Substitutions in a minibinder against cyanobacterial acylphosphatase

The target is acylphosphatase from Cyanophyceae.

Target sequence: MEQIRAVVHGVVQGVGFRYHTRHTAQQLGVKGFVRNQPDGTVEIVAVGTSDQLNSLLDWANQGPVSAQVTKVEVDPHTGSAHFDDFTIER

Starting minibinder sequence: MSLRERFEREIREDPRDFLEHLLLAIEDYPLIASFIAAGRRAGAPDPDTRRKLANSRIGAEYAFERIDVMLQVLERALQ

Computed backbone of the complex, before any changes:
């Protein structure tokens, strides 16, 4: 299992990004959360296998149809948080 | 598939997920005002302000296309 933090830039808030991220993560078996950040970006914290996380990131680079993703910044997540599900945080 | 048909399927398959989807769409509506206010405060448009103003138009279109239809689908499901 790996952990990542991704920050999604672009036209990404108010366009269904969080809902579709959770839906995709749940279909993949990825745990963690997604939330809007005050600077207009979307933050994803995700735990899964390398293949699951790569699939989620491939999706996030496209986003839902209404989004215009310009960049996805990915860092290893160094936290030790345990996630039982994938949730939308506020 | 039309947005109405998609939402009718969503509420049928998982009503709690449908309500979360609707709440998220409604909750994001105030972002339009905050993005526009940021543009109004800026003296000259910078790249971040331009992105926020573009986000306002796209987010408004997203909301206008979906929220009323989702509410109509919800009303029908409660009858």
């Amino acid at each position: 299992m790996e952990q990542i933090r991704a920050v999604v830039h672009g036209v990404v808030q108010g366009v269904g990004f969080r809902y579709h991220t959770r839906h995709t993560a749940q279909q993949l078996g990825v745990k963690g959360f997604v939330r809007n950040q005050p600077d207009g970006t979307v933050e994803i914290v995700a735990v899964g296998t390398s293949d699951q996380l790569n699939s989620l990131l491939d999706w996030a680079n496209q986003g839902p149809v209404s989004a215009q993703v310009t960049k996805v910044e990915v860092d290893p997540h160094t936290g030790s948080a345990h996630f039982d599900d994938f949730t939308i945080e506020r | 598939m039309s947005l109405r048909e998609r939402f009718e399927r969503e509420i049928r398959e998982d009503p709690r997920d449908f309500l979360e989807h609707l709440l998220l769409a409604i909750e994001d509506y105030p972002l339009i005002a905050s993005f526009i206010a940021a543009g109004r405060r800026a003296g000259a448009p910078d790249p971040d302000t331009r992105r926020k103003l573009a986000n306002s138009r796209i987010g408004a279109e997203y909301a206008f296309e979906r929220i009323d239809v989702m509410l109509q689908v919800l009303e029908r499901a409660l009858q």

All structures and binding outcomes here are computational predictions, not laboratory measurements.

Given L24F and L31F, the first candidate is expected to bind far more weakly than the baseline, initially the starting design. Both leucines lie in binder helix 2, with L24 against target Y19 and I88, and L31 against target Q13. The candidate has no reliable docked structure, so its contacts are unknown. Either ring may be too bulky.

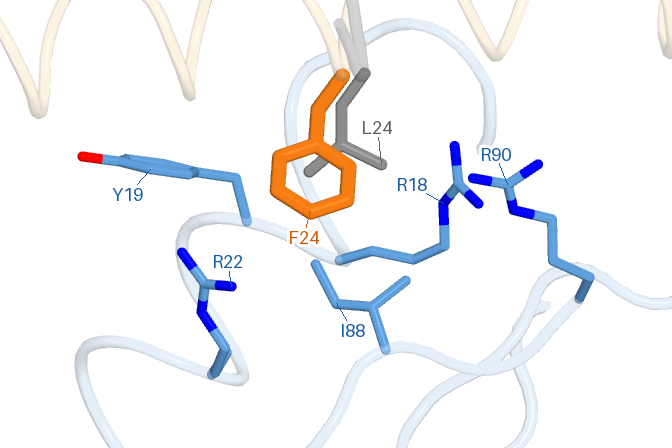
L24F near target Y19 and I88, with the old side chain gray, the new one orange and target residues blue. Each close-up shows one of several predicted models, with close polar atoms joined by dashes; only those that persist from model to model count as bonds in the text.

For D17Q with H21F, the predicted binding outlook is strongly negative. In helix 2, binder D17 forms a salt bridge with target R22 and a hydrogen bond with target Y19, which both D17 and H21 lie against. The pair removes a charge and a polar ring from this patch, and the binder cannot be placed with confidence.

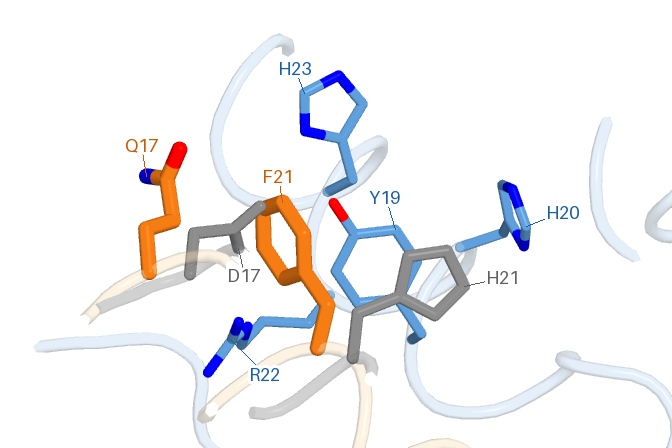
D17Q and H21F overlaid on the baseline pose, near target Y19, H20, R22 and H23.

Modelling D17W with E27W indicates a large loss of binding. Binder D17 and E27 pair with target R22 and R90, respectively. Tryptophan is bulky and cannot form either salt bridge, which may explain why no dependable complex emerges.

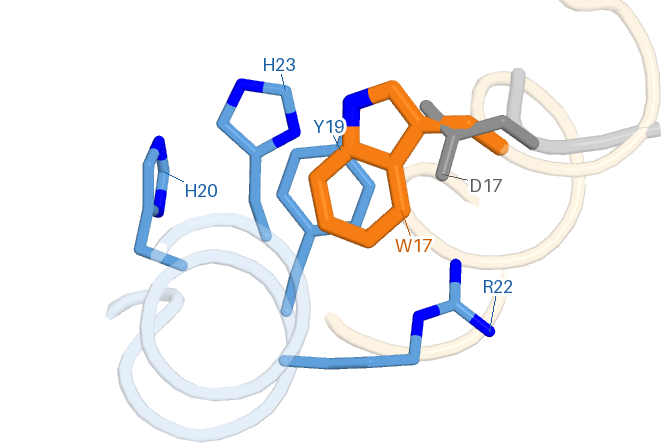
D17W overlaid on the baseline pose, near target Y19, R22 and H23.

If D48N is tested, it should come out behind the baseline. Binder D48, in helix 3, has no persistent target contact, yet its neutral counterpart leaves the docking uncertain. The contacts do not explain this result.

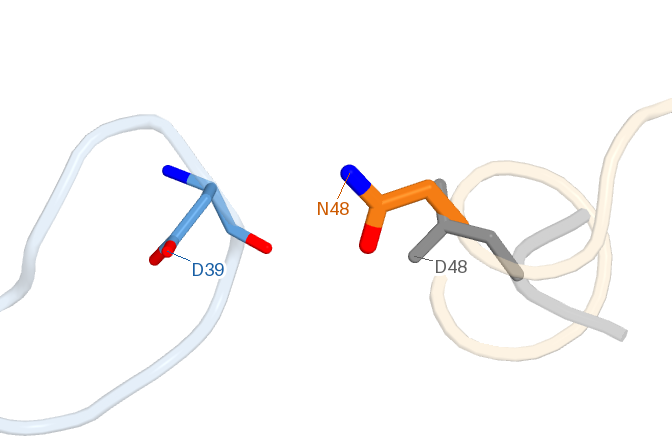
D48N near target D39.

With E20Q, the candidate is expected to fall short of the baseline. Binder E20, in helix 2, forms a salt bridge with target R90, whereas Q20 hydrogen-bonds to target R22. The side chains are similar in size, suggesting that the negative charge matters beside these arginines.

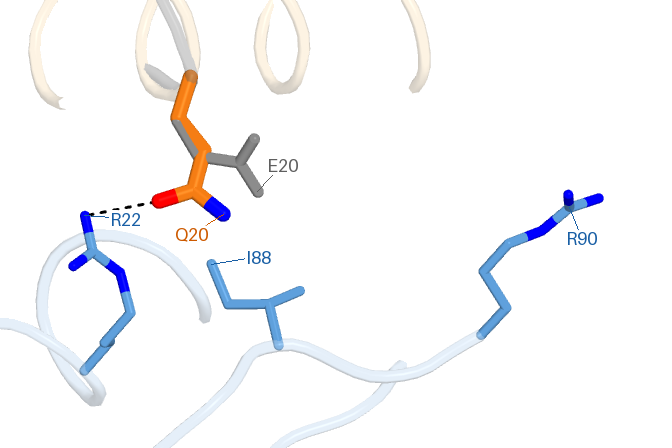
E20Q near target R22, I88 and R90.

The predicted outlook for L31K with F35E is markedly unfavorable. In helix 2, binder L31 rests on target Q13, which F35 only grazes. No reliable binding mode remains once both carry charges. The cause could be lost nonpolar surface or unsuitable charge at either position.

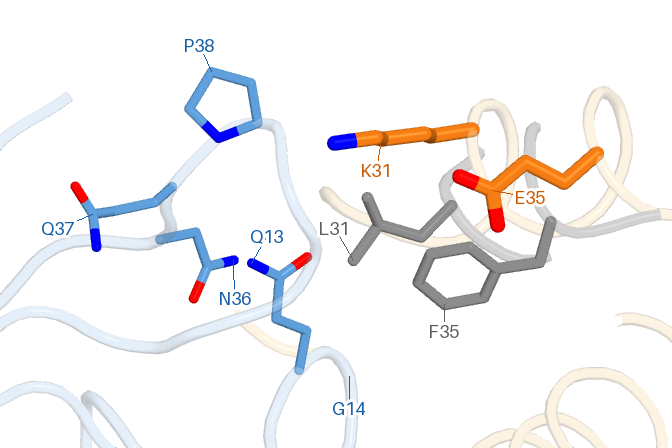
L31K and F35E near target Q13, N36 and P38.

In the model, L24F with D28S greatly weakens binding, and the complex is uncertain. Binder D28, in helix 2, pairs with target R18 and hydrogen-bonds to the backbone of target G14. Serine is shorter and cannot supply the charge. However, L24F again alters the side chain facing target Y19 and I88, so the effects cannot be separated.

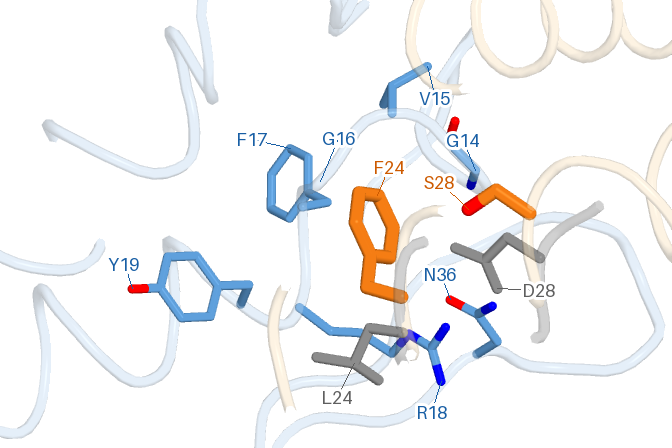
L24F and D28S overlaid on the baseline pose, near target G14, R18 and Y19.

A candidate carrying L24F and I58F should bind far less well than the baseline. Binder I58, in helix 3, sits against target V11 and Q68, and no trustworthy pose is found with the two larger side chains. Every L24F candidate so far loses heavily, which suggests limited room at position 24, although each carries a second substitution.

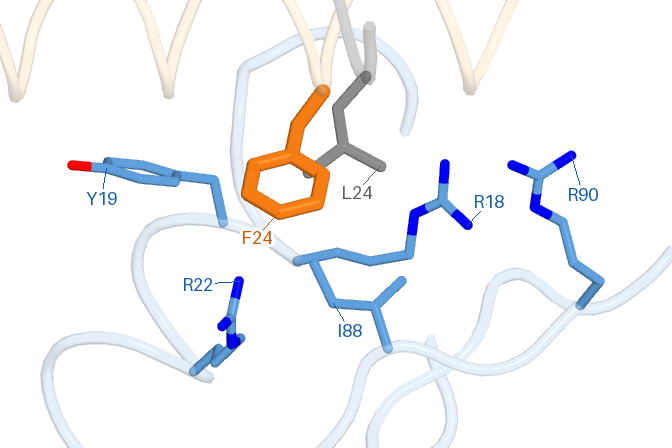
L24F near target R18, Y19 and I88.

Given E10R, binding is expected to fall well below the baseline. Binder E10, in helix 1, only brushes target Y19, and the candidate lacks a credible docked structure. So slight a contact does not explain the loss, though added positive charge may be unwelcome near an arginine-bearing surface.

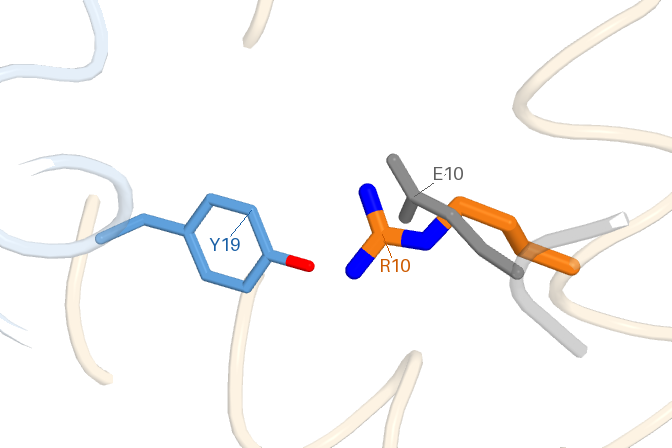
E10R overlaid on the baseline pose, near target Y19.

For A25D with E75K, the predicted outlook is strongly positive. Neither original residue, in binder helices 2 and 3 respectively, contacts the target consistently. D25 just reaches target G16, while K75 makes no lasting contact.

The binder also shifts. Its L24 backbone hydrogen-bonds to target R18, I32 meets target Q13, and F35 settles on target P38. Binder D17 loses its salt bridge with target R22, and binder R51 leaves target G10 and D39. The gain may reflect this new seating, but neither substitution can be credited alone. The pair becomes part of the baseline.

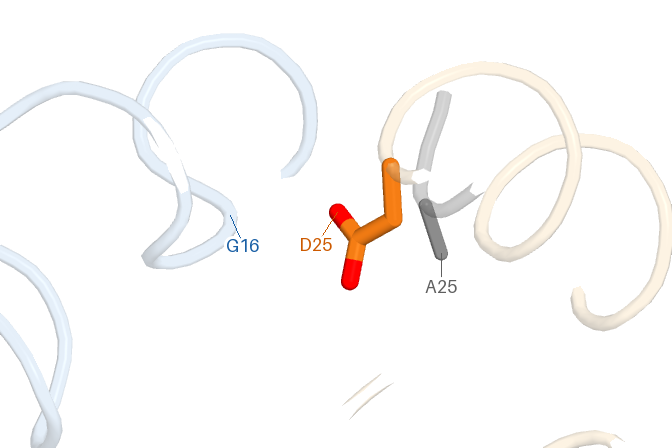
A25D near target G16.

Modelling F35K with G59D indicates a severe loss of binding, with no well-defined complex. Binder F35 now covers target P38, D39 and G40, while G59 in helix 3 lightly touches target V11, Q13 and G14. Lysine gives up the flat packing surface, and aspartate may crowd a spot where glycine lets the helix approach closely.

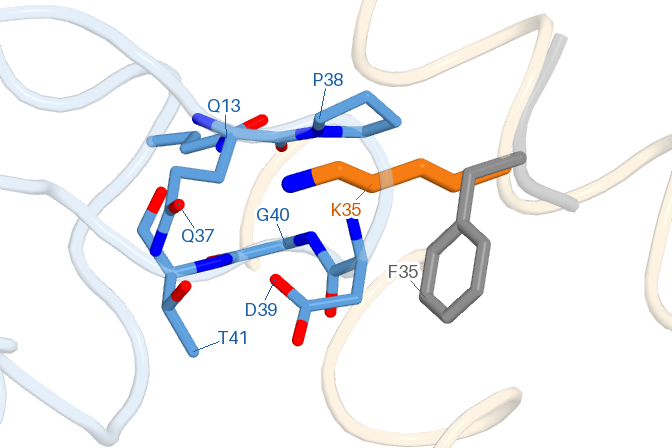
F35K overlaid on the baseline pose, near target P38, D39 and G40.

If R6D and R66H are tested together, predicted binding should trail the baseline by a wide margin. Binder R6 in helix 1 lies against target V65, and R66 in helix 3 against target V15. Arginine's long chain can cover such nonpolar groups, and the shorter replacements may not reach them. This remains an inference because the candidate's pose is unreliable.

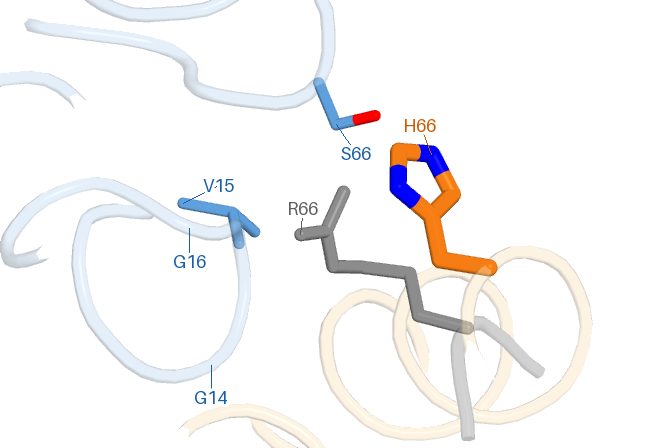
R66H near target V15 and S66.

With M70Q, the candidate is expected to surpass the baseline. Neither methionine nor glutamine at this helix 3 position holds a target contact, although binder E10 now rests against target Y19. Any benefit is presumably indirect, and the contacts do not establish its cause. M70Q is carried forward.

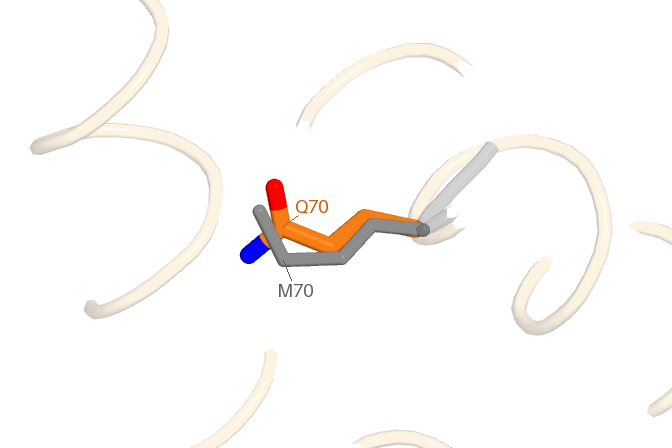
M70Q, with no target residue close enough to be drawn.

The predicted outlook for F35L is negative. Binder F35 lies firmly against target P38, D39 and G40, which the smaller leucine only skims. A new hydrogen bond from binder N55 to the backbone of target G10 evidently does not compensate. This single substitution suggests that the loop favors phenylalanine's broad surface.

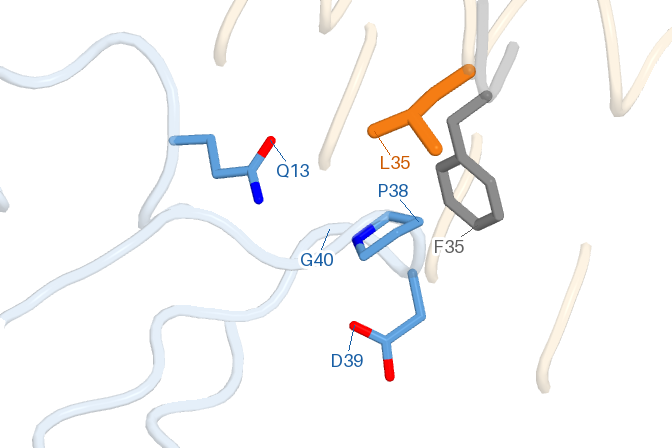
F35L near target P38, D39 and G40.

In the model, E10K with I32R sharply reduces binding. Binder K10 hydrogen-bonds to target Y19 where E10 lay against it, and R32 in helix 2 only grazes target Q13 and G14 where I32 rested on Q13. Binder R66 gains a hydrogen bond to the target G14 backbone, but binder R6 and L31 lose their contacts with target V65 and N36. Poorer packing may contribute, as may the positive charge at position 10, shared with E10R.

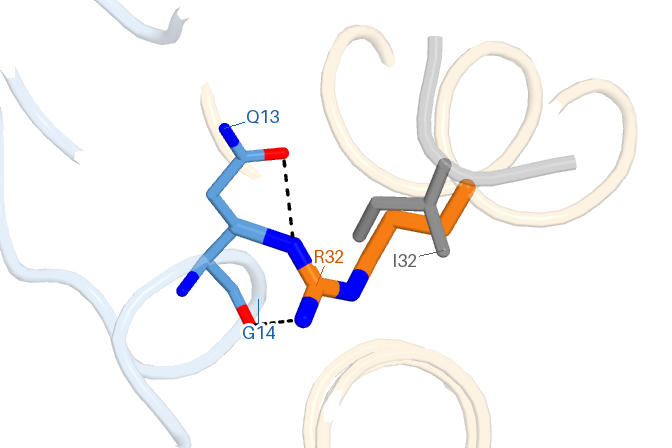
I32R near target Q13 and G14.

A candidate carrying F35Y and A63R should bind much more weakly than the baseline. In helix 3, binder A63 sits close enough to target G14 for a hydrogen bond between their backbones. R63 also bonds to the G14 backbone and contacts target V15 and S66, but the binder moves. Its Y35 leaves the target P38 loop for V11 and G14, and hydrogen-bonds to the Q13 backbone.

Binder L31 and S56 gain contacts, while binder R6 and E10 lose theirs and the L24 backbone parts from target R18. Either larger side chain could be displacing the binder.

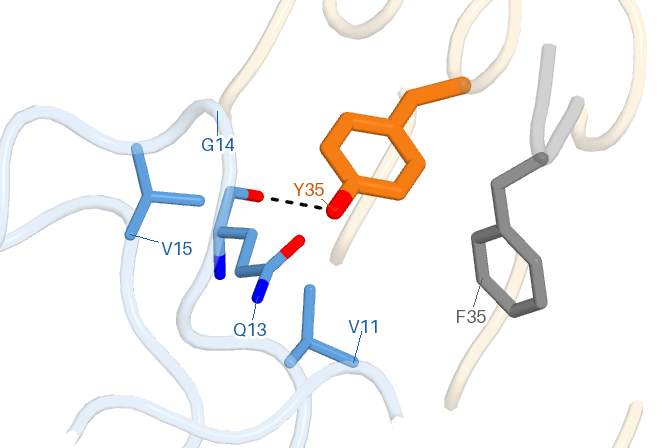
F35Y near target V11, Q13, G14 and V15, with the baseline binder overlaid on the candidate's pose.

Given L31Q and Y62I, the candidate is expected to bind better than the baseline. Binder L31 merely rests on target N36, whereas Q31 hydrogen-bonds to it, matching amide with amide. In helix 3, Y62 contacts target V11 and V15, and the smaller I62 keeps only V15. Binder H21 gains contact with target H20, and binder R66 hydrogen-bonds to target S66. Better polar pairing or a closer fit could explain the gain. Both substitutions are retained.

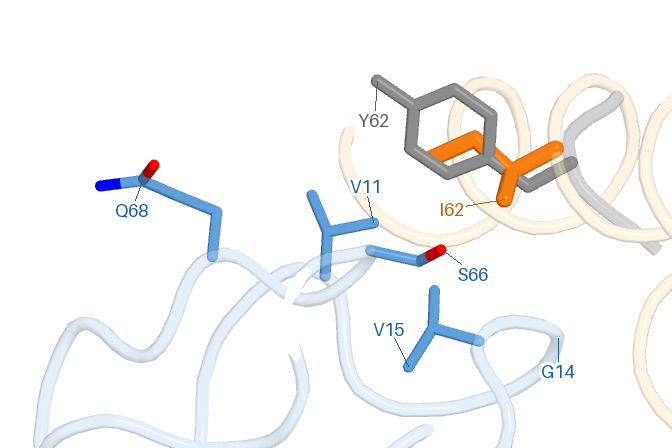
Y62I near target V11, V15 and S66.

This candidate is the best overall, combining A25D, L31Q, Y62I, M70Q and E75K. Its interface is modelled with confidence, and its predicted binding is far better than that of the starting design.

Final minibinder sequence: MSLRERFEREIREDPRDFLEHLLLDIEDYPQIASFIAAGRRAGAPDPDTRRKLANSRIGAEIAFERIDVQLQVLKRALQ

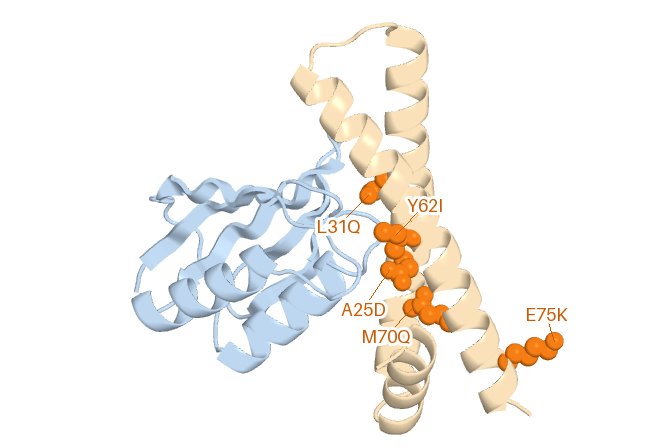
The final complex, with the target pale blue, the binder pale orange and side chains that differ from the start as orange spheres.

The predictions favor an acidic helix 2 facing the target's arginines: binder E20 pairs with R22, E27 with R18 and R90, and D28 with R18. Around target Y19, they favor keeping binder E10, D17, H21 and L24, with D17 supplying hydrogen bonds and L24 also covering target I88. Binder D28 and Q31 provide polar partners for target N36.

Against the target's loops, the predictions favor phenylalanine at binder position 35, isoleucines at 32, 58 and 62, small residues at 59 and 63, and long arginines at 6 and 66. Much of this evidence comes from paired substitutions, as does the caution against aromatic residues at 24. Single substitutions argue more directly against arginine at 10, neutralizing E20 or D48, and shrinking F35 to leucine. The modelled gains also favor keeping D25, Q70 and K75, even though they make little or no direct contact with the target.